Engineer: What surface does this nanobody cover on its target, a carrier domain-containing protein from Alteromonas?

Analyst: A mostly helical patch, with hydrophobic side chains among polar and charged ones. All structures and binding effects here are computed estimates, untested by experiment.

Engineer: The target sequence is MSLSHITQFIVEYIEENTSEAAPSIDATTEFATSGILDSFAILNLIITLESEFEIKFSIDELSDESIRTVGPLAKLVHAKRGDS

The starting nanobody, our first working design, is QVQLVESGGGLVQAGGSLRLSCAASGFTLSDYTVAWYRQAPGKEREWVAAISSGGGSTKYADSVKGRFTISRDNAKNTVYLQMNSLKPEDTAVYYCYVLSDESYWGQGTQVTVSA

Computed backbone of the complex, before any changes:
């Protein structure tokens, strides 16, 4: 599963789960602090990624600010999947 | 000072029940989504349940669906996890987690389910 596929999955999730017309969503989008997703939608994104990509986020990873930005989150998912 | 304090853990026989509490101080818990996570010895932490701000939406892991109920009492600034029909595989440290601009975790409360 490529990094670009994971990134697109996250972008599409945000586009479908935002309550307002969103600006362009890309790897730099800070979806928590911008208000694009509410906290339940953000948690659901995390849970969905664990299920879809068969990974588990650690407590430290969940506490990291980087999981609230599209690009860094996609990179973390890709790294936890390993080679594919 | 922002704090999350879990309580209500303990030793219980299989088939029993426990109610966990996650009490917040230093902020208003009703503004935030709250989740319960658990970690068994030698295993990775796993999500258990979540409740939206205001309590309008809940979600459960398949392994606990129908047995566990998450709820909130905003007057007490507290979220609960009612755990029924407990199994030995539910043995873990249970943590509450608040997703906000910064992540907040409680210290954990031990739940041990004996056969």
């Amino acid at each position: 599963m490529s990094l670009s596929h994971i990134t697109q999955f996250i972008v599409e999730y945000i586009e479908e789960n935002t309550s307002e017309a969103a600006p362009s969503i890309d790897a730099t989008t800070e979806f928590a602090t911008s208000g694009i997703l509410d906290s339940f939608a953000i948690l659901n994104l995390i849970i969905t990624l664990e299920s879809e990509f068969e990974i588990k986020f650690s407590i430290d990873e969940l506490s990291d600010e980087s999981i609230r930005t599209v690009g860094p989150l996609a990179k973390l998912v890709h790294a936890k999947r390993g080679d594919s | 000072q922002v704090q999350l304090v879990e309580s209500g853990g303990g030793l219980v026989q299989a088939g029993g029940s426990l109610r966990l509490s996650c009490a917040a101080s230093g902020f208003t818990l009703s503004d935030y989504t709250v989740a319960w996570y658990r970690q068994a010895p030698g295993k990775e932490r796993e999500w258990v349940a979540a409740i939206s701000s205001g309590g309008g939406s809940t979600k459960y892991a398949d392994s606990v669906k129908g047995r566990f109920t998450i709820s909130r009492d905003n007057a007490k600034n507290t979220v609960y996890l009612q755990m029924n029909s407990l199994k030995p595989e539910d043995t873990a440290v249970y943590y509450c987690y608040v997703l906000s601009d910064e992540s907040y975790w409680g210290q954990g409360t031990q739940v041990t389910v004996s056969a």

Numbering runs sequentially along each chain, not by an antibody scheme. Is T58I, in the binder's CDR2, a favourable mutation?

Analyst: It is predicted to be neutral. Threonine and isoleucine both merely graze the target's Phe40, so the added hydrophobicity seems to have little to work with. The binder's Lys59 gains a hydrogen bond to target Asn44, but the working design stays as it is.

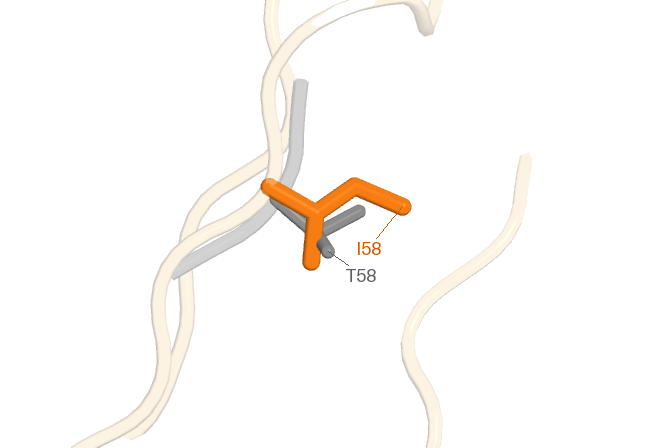
T58I, with no target residue near enough to draw; close-ups show old side chains in gray, new ones in orange and target residues in blue. Only one of the repeated predictions is pictured each time, with dashes for its possible hydrogen bonds; the text follows the consensus of the predictions, so the two can differ.

Engineer: Does binding rise after T33Q in CDR1?

Analyst: No, predicted binding falls sharply. The binder's Thr33 nestles against target Ser39, Phe40 and Leu43, hydrogen-bonding with Ser39 and the Phe40 backbone. With glutamine, no reliable binding arrangement emerges. The longer side chain probably cannot fit this close-set polar site.

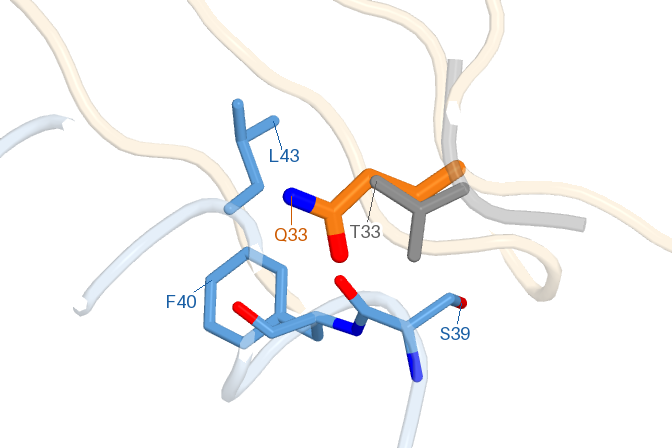
T33Q with target Ser39, Phe40 and Leu43.

Engineer: Would S103R, in CDR3, beat the working design?

Analyst: Probably not; it is expected to fall short. The binder's Ser103 touches target Ser63 and hydrogen-bonds to Arg68 and the Leu62 backbone. Arginine makes no lasting contact, perhaps because it is long and shares Arg68's positive charge.

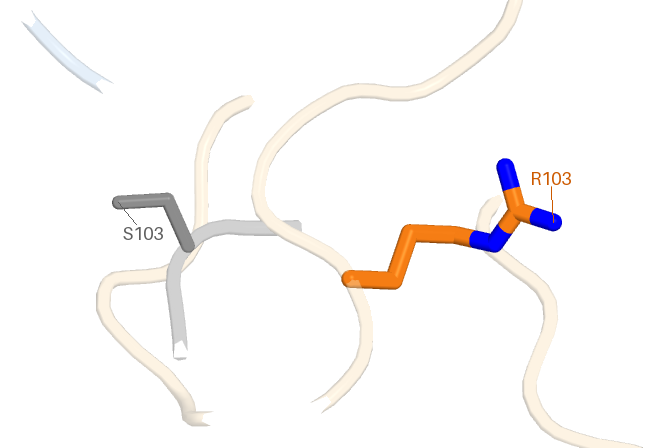
S103R, with the old binder laid onto the new pose and no target residue near enough to draw.

Engineer: Is a design with Y97L, L99H, S100E and S103T worth synthesizing for tighter binding?

Analyst: No, it is predicted to bind worse, and its placement is uncertain. In the working design's CDR3, Tyr97 and Ser103 hydrogen-bond to the target's Leu62 backbone and Arg68, and the Ser100 backbone also bonds to Arg68. Binder Leu99 lies against target Ser39, Ile42 and Leu43. Histidine may suit that largely hydrophobic spot poorly, but no mutation can be singled out.

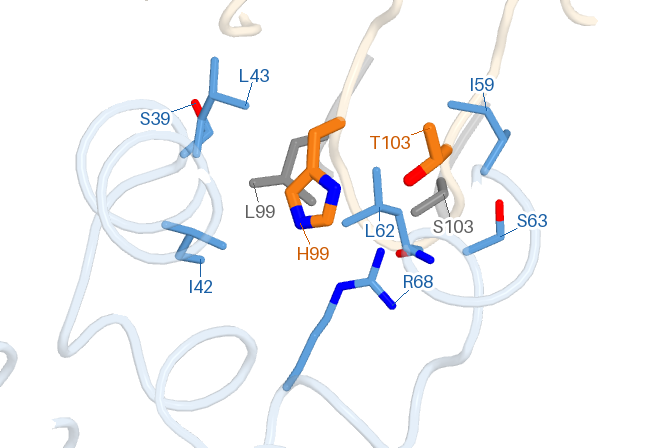
L99H and S103T with target residues including Ile42, Leu43, Leu62 and Arg68.

Engineer: How does binding shift, if at all, with Y32S in CDR1?

Analyst: It shifts upward in the prediction, so Y32S enters the working design. The binder's Tyr32 only brushes target Ser39, and serine has no steady partner. Meanwhile, binder Ser100 loses its backbone bond to target Arg68, and binder Ser103 loses its hold on target Leu62 and Ser63. These contacts do not explain the gain.

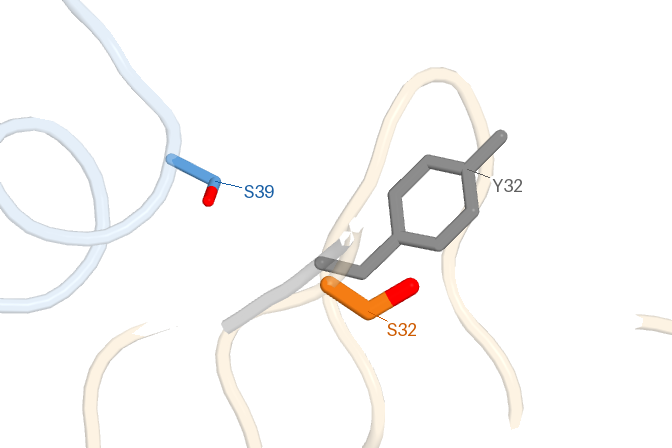
Y32S with target Ser39.

Engineer: With Y97W, would the binder hold the target more firmly?

Analyst: About as firmly as before, by prediction, so tyrosine stays. The binder's Tyr97 now rests on target Leu43 and Leu62 and hydrogen-bonds to the Leu62 backbone. Tryptophan loses that bond but keeps the packing and reaches target Ile46, while binder Ala35 and Ala50 meet Leu43. Extra hydrophobic contact plausibly offsets the lost bond.

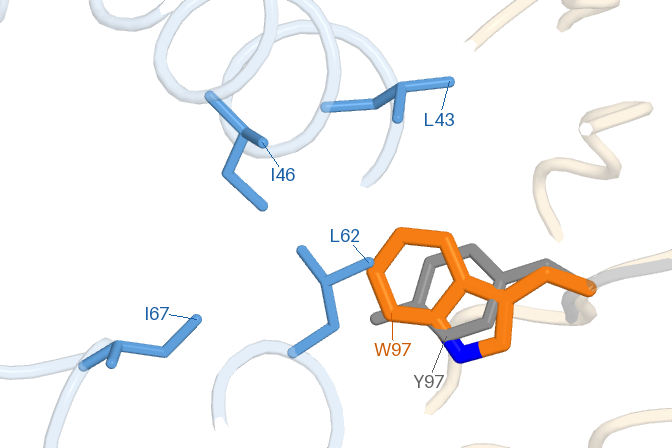
Y97W with target Leu43, Ile46, Leu62 and Ile67.

Engineer: Is S103V a favourable change?

Analyst: Yes, it is predicted to be favourable, and it joins Y32S in the working design. By this stage, the binder's Ser103 only skims target Leu62, Ser63 and Arg68. Valine settles against Ser63. A compact branched side chain seems to fill this space better than a hydroxyl that no longer makes hydrogen bonds.

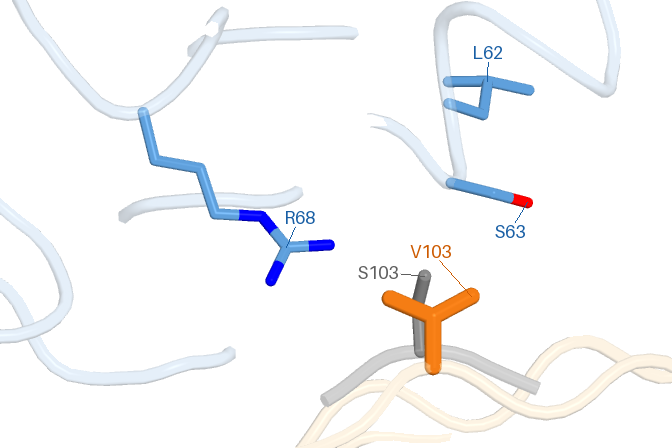
S103V with target Leu62, Ser63 and Arg68.

Engineer: Does binding rise with S52A, T58R, Y97H and V103G together?

Analyst: No, computed binding drops steeply. In CDR2, alanine keeps serine's contact with target Phe40, and arginine stays as peripheral as threonine. In CDR3, His97 loses tyrosine's grip on target Leu43 and Leu62, Gly103 hardly reaches target Ser63, and Leu99 leaves target Ser39. The weakened CDR3 packing is the likely cause, though the mutations are not separated.

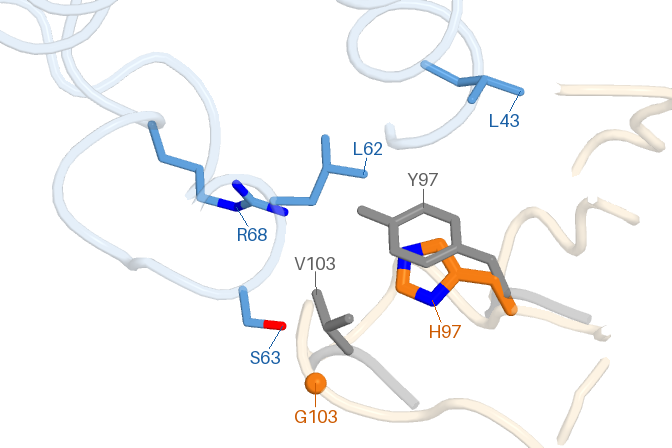
Y97H and V103G with target Leu43, Leu62, Ser63 and Arg68.

Engineer: Would Y97N alone beat the working design?

Analyst: Probably not; it is predicted to fall far short. Asparagine keeps none of tyrosine's contacts with target Leu43 and Leu62. Binder Lys59 and Leu99 also lose their packing against target Asn44 and Ser39, respectively. New contacts do not compensate, including those from binder Arg45 to target Glu50 and the Phe57 backbone. Since tryptophan is tolerated, this site appears to need a large hydrophobic ring.

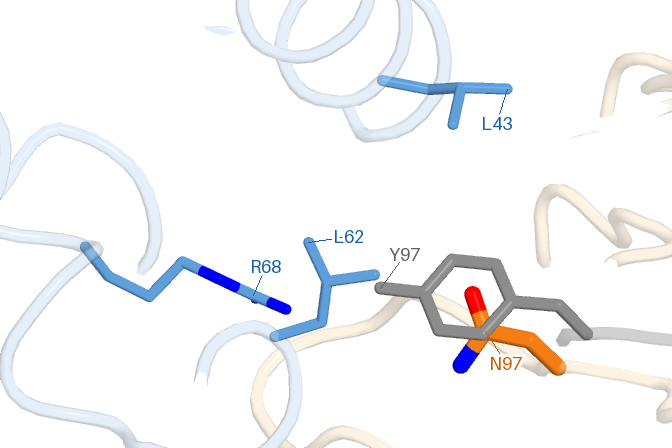
Y97N with target Leu43, Leu62 and Arg68.

Engineer: Is the combination of I51T, S52L, Y97L and V103L worth making?

Analyst: No, it is expected to bind much worse, with no dependable placement. In the working design, Ile51 grazes target Phe40 and Ser52 lies against it, while Tyr97 and Val103 cover target Leu43, Leu62 and Ser63. Leucine adds bulk at binder positions 52 and 103 and removes the ring at 97; any of these might contribute.

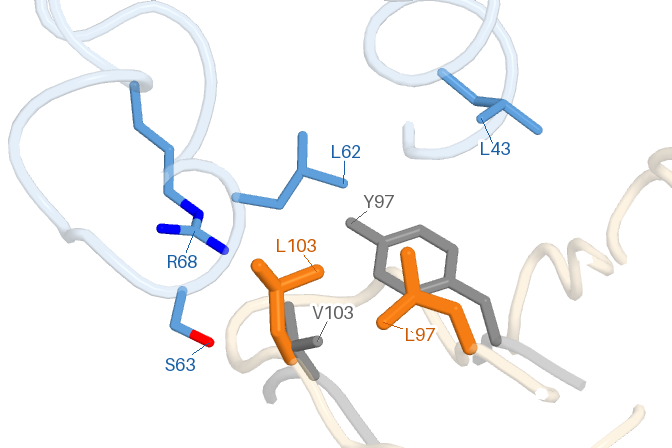
V103L and Y97L with target Leu43, Leu62, Ser63 and Arg68.

Engineer: How does binding shift with S53P in CDR2?

Analyst: It doesn't shift appreciably in the prediction, so the working design is unchanged. The binder's Ser53 has no stable partner, and proline only brushes target Ser39. The loop appears to tolerate proline's constrained backbone without benefiting.

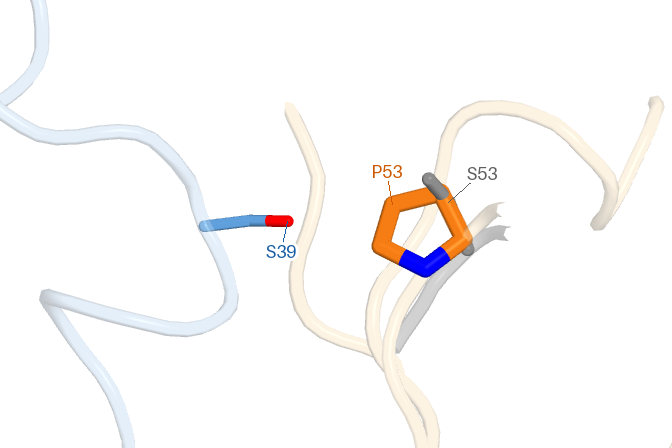
S53P with target Ser39.

Engineer: Would K59L, Y97R, L99K and D101E give a firmer hold?

Analyst: No, the predicted hold is far weaker, and the complex cannot be placed reliably. Binder Lys59 normally lies along target Asn44 and Ile47, while binder Asp101 just skirts target Arg68. The mutations at 97 and 99 put positive charges where the binder covers target Ile42, Leu43 and Leu62. Burying charge there is probably costly, though this design does not isolate that effect.

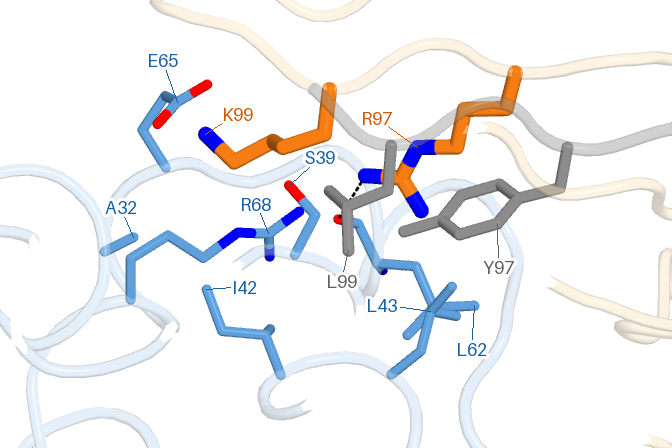
L99K and Y97R with target residues including Ile42, Leu43, Leu62 and Arg68.

Engineer: Are S53P, S57R, S100G and D101S favourable together?

Analyst: Yes, the prediction is favourable, and all four enter the working design. In CDR2, Arg57 keeps serine's contact with target Phe40 and adds a salt bridge to target Asp38, while Pro53 grazes target Ser39. In CDR3, Gly100 restores the backbone hydrogen bond to target Arg68, which Ser101, like the aspartate it replaces, hardly touches. The salt bridge and restored bond are plausible contributors, but only S53P has a separate result, and it is neutral.

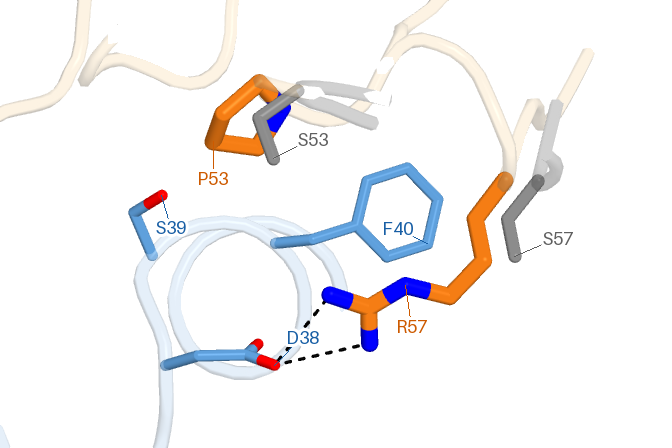
S57R and S53P with target Asp38, Ser39 and Phe40.

Engineer: Does binding rise after A50W, P53H, R57V and Y97W?

Analyst: No, modelled binding falls. The binder's Trp50 reaches well beyond alanine, touching target Phe40, Leu43 and Ile47 and hydrogen-bonding to Asn44. His53 brushes target Asp38, but Val57 gives up the salt bridge to it. Trp97 adds contact with target Ile59 and loses the bond to the Leu62 backbone. Elsewhere, binder Arg45 gains polar contacts, binder Tyr37 and Trp105 leave target Leu62, and binder Leu99 leaves target Leu43. The added bulk may displace existing packing, though the blame cannot be divided.

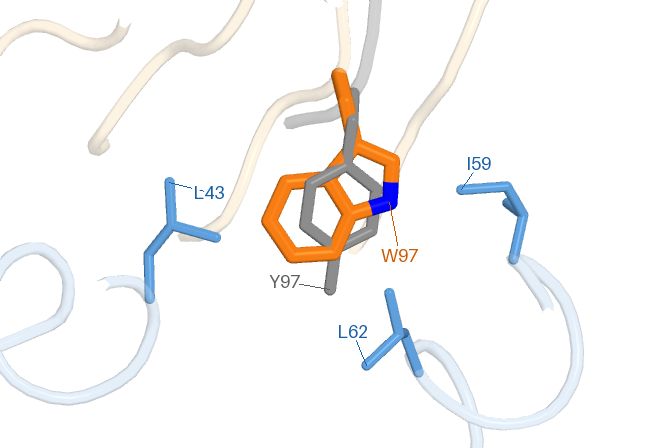
Y97W with target Leu43, Ile59 and Leu62.

Engineer: Would S52L by itself beat the working design?

Analyst: Probably not; it is expected to trail by a wide margin. Leucine touches target Phe40 as serine does, but binder Arg57 loses both Phe40 and its salt bridge to target Asp38. Binder Lys59 also leaves target Asn44. A new salt bridge from binder Glu46 to target Lys56 does not make up for this. The larger side chain seems to crowd out its neighbours.

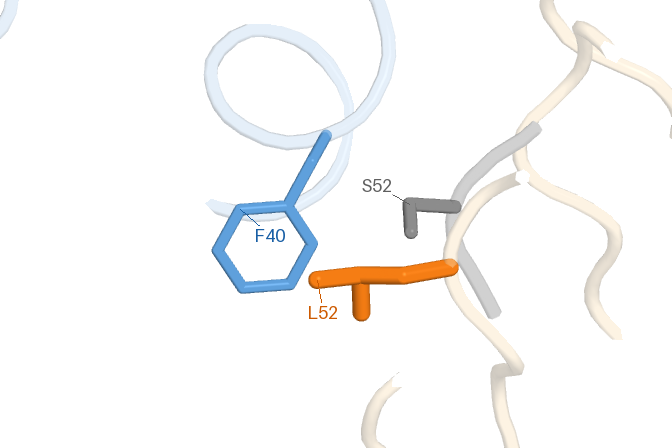
S52L with target Phe40.

Engineer: Is L99F worth synthesizing?

Analyst: No, it is predicted to bind worse. The binder's Leu99 fits against target Ile42 and Leu43. Phenylalanine keeps Ile42 and reaches target Ser39 and Arg68, but loses Leu43. The flat ring apparently trades a good hydrophobic fit for less suitable polar neighbours.

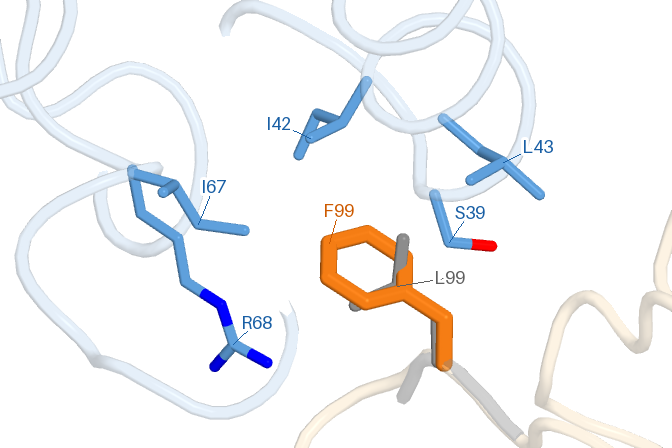
L99F with target Ser39, Ile42, Leu43, Ile67 and Arg68.

Engineer: How does binding shift with T33Y, T58Q, Y97E and G100N?

Analyst: It shifts far downward in the prediction, leaving no trustworthy arrangement. The design alters the peripheral binder position 58 and the glycine whose backbone bonds to target Arg68. It also puts a bulky ring where binder Thr33 meets target Ser39 and Phe40, and a charge where binder Tyr97 covers target Leu43 and Leu62. Those last two are the likeliest culprits, judging from the single mutations at those positions.

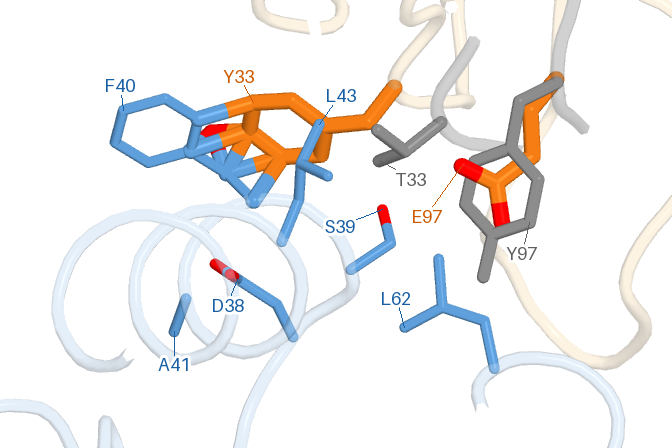
T33Y and Y97E with target residues including Ser39, Phe40, Leu43 and Leu62.

Engineer: Would A50V, in CDR2, hold the target more firmly?

Analyst: No, less firmly, according to the prediction. The binder's Ala50 only grazes target Phe40 and Leu43. Valine presses against both, but binder Lys59 loses its packing against target Asn44. Even modest bulk here may disturb the surrounding fit, so alanine stays.

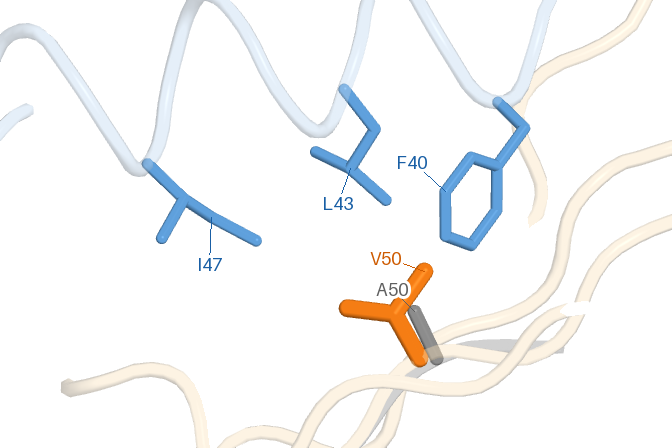
A50V with target Phe40, Leu43 and Ile47.

Engineer: Which design comes out best overall?

Analyst: The one carrying Y32S, S53P, S57R, S100G, D101S and S103V. It is predicted to bind far better than the start, with a confidently modelled interface. Its sequence is QVQLVESGGGLVQAGGSLRLSCAASGFTLSDSTVAWYRQAPGKEREWVAAISPGGGRTKYADSVKGRFTISRDNAKNTVYLQMNSLKPEDTAVYYCYVLGSEVYWGQGTQVTVSA

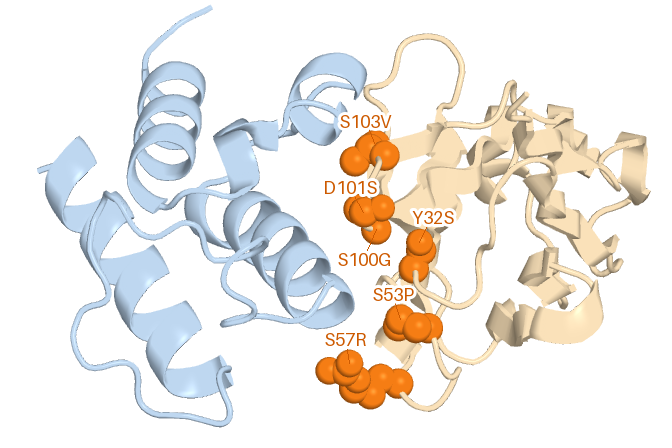
The final complex, with the target pale blue, the binder pale orange and side chains that differ from the start shown as orange spheres.

Engineer: What does this target want from a binder?

Analyst: The predictions favor close hydrophobic cover with polar anchors around it. The binder needs a large aromatic at 97 over target Leu43 and Leu62, and leucine at 99 against target Ile42 and Leu43. Compact Thr33 supplies hydrogen bonds at target Ser39 and Phe40, and Val103 suits target Ser63. Binder Arg57 pairs with target Asp38, and the Gly100 backbone with target Arg68, although their benefit appears only within a group of mutations.

The binder's framework also takes part: Tyr37, Arg45 and Trp105 cover target Ile59 and Leu62, and Trp47 meets target Ile47, though none is varied here. Beside them, binder Lys59 bonds to target Asn44.

The predictions favor keeping binder positions 50 and 52 small and position 32 a serine. They disfavor longer side chains at 33, small polar or charged ones at 97, phenylalanine at 99 and arginine at 103. Added contact appears to help only when the neighbouring fit survives.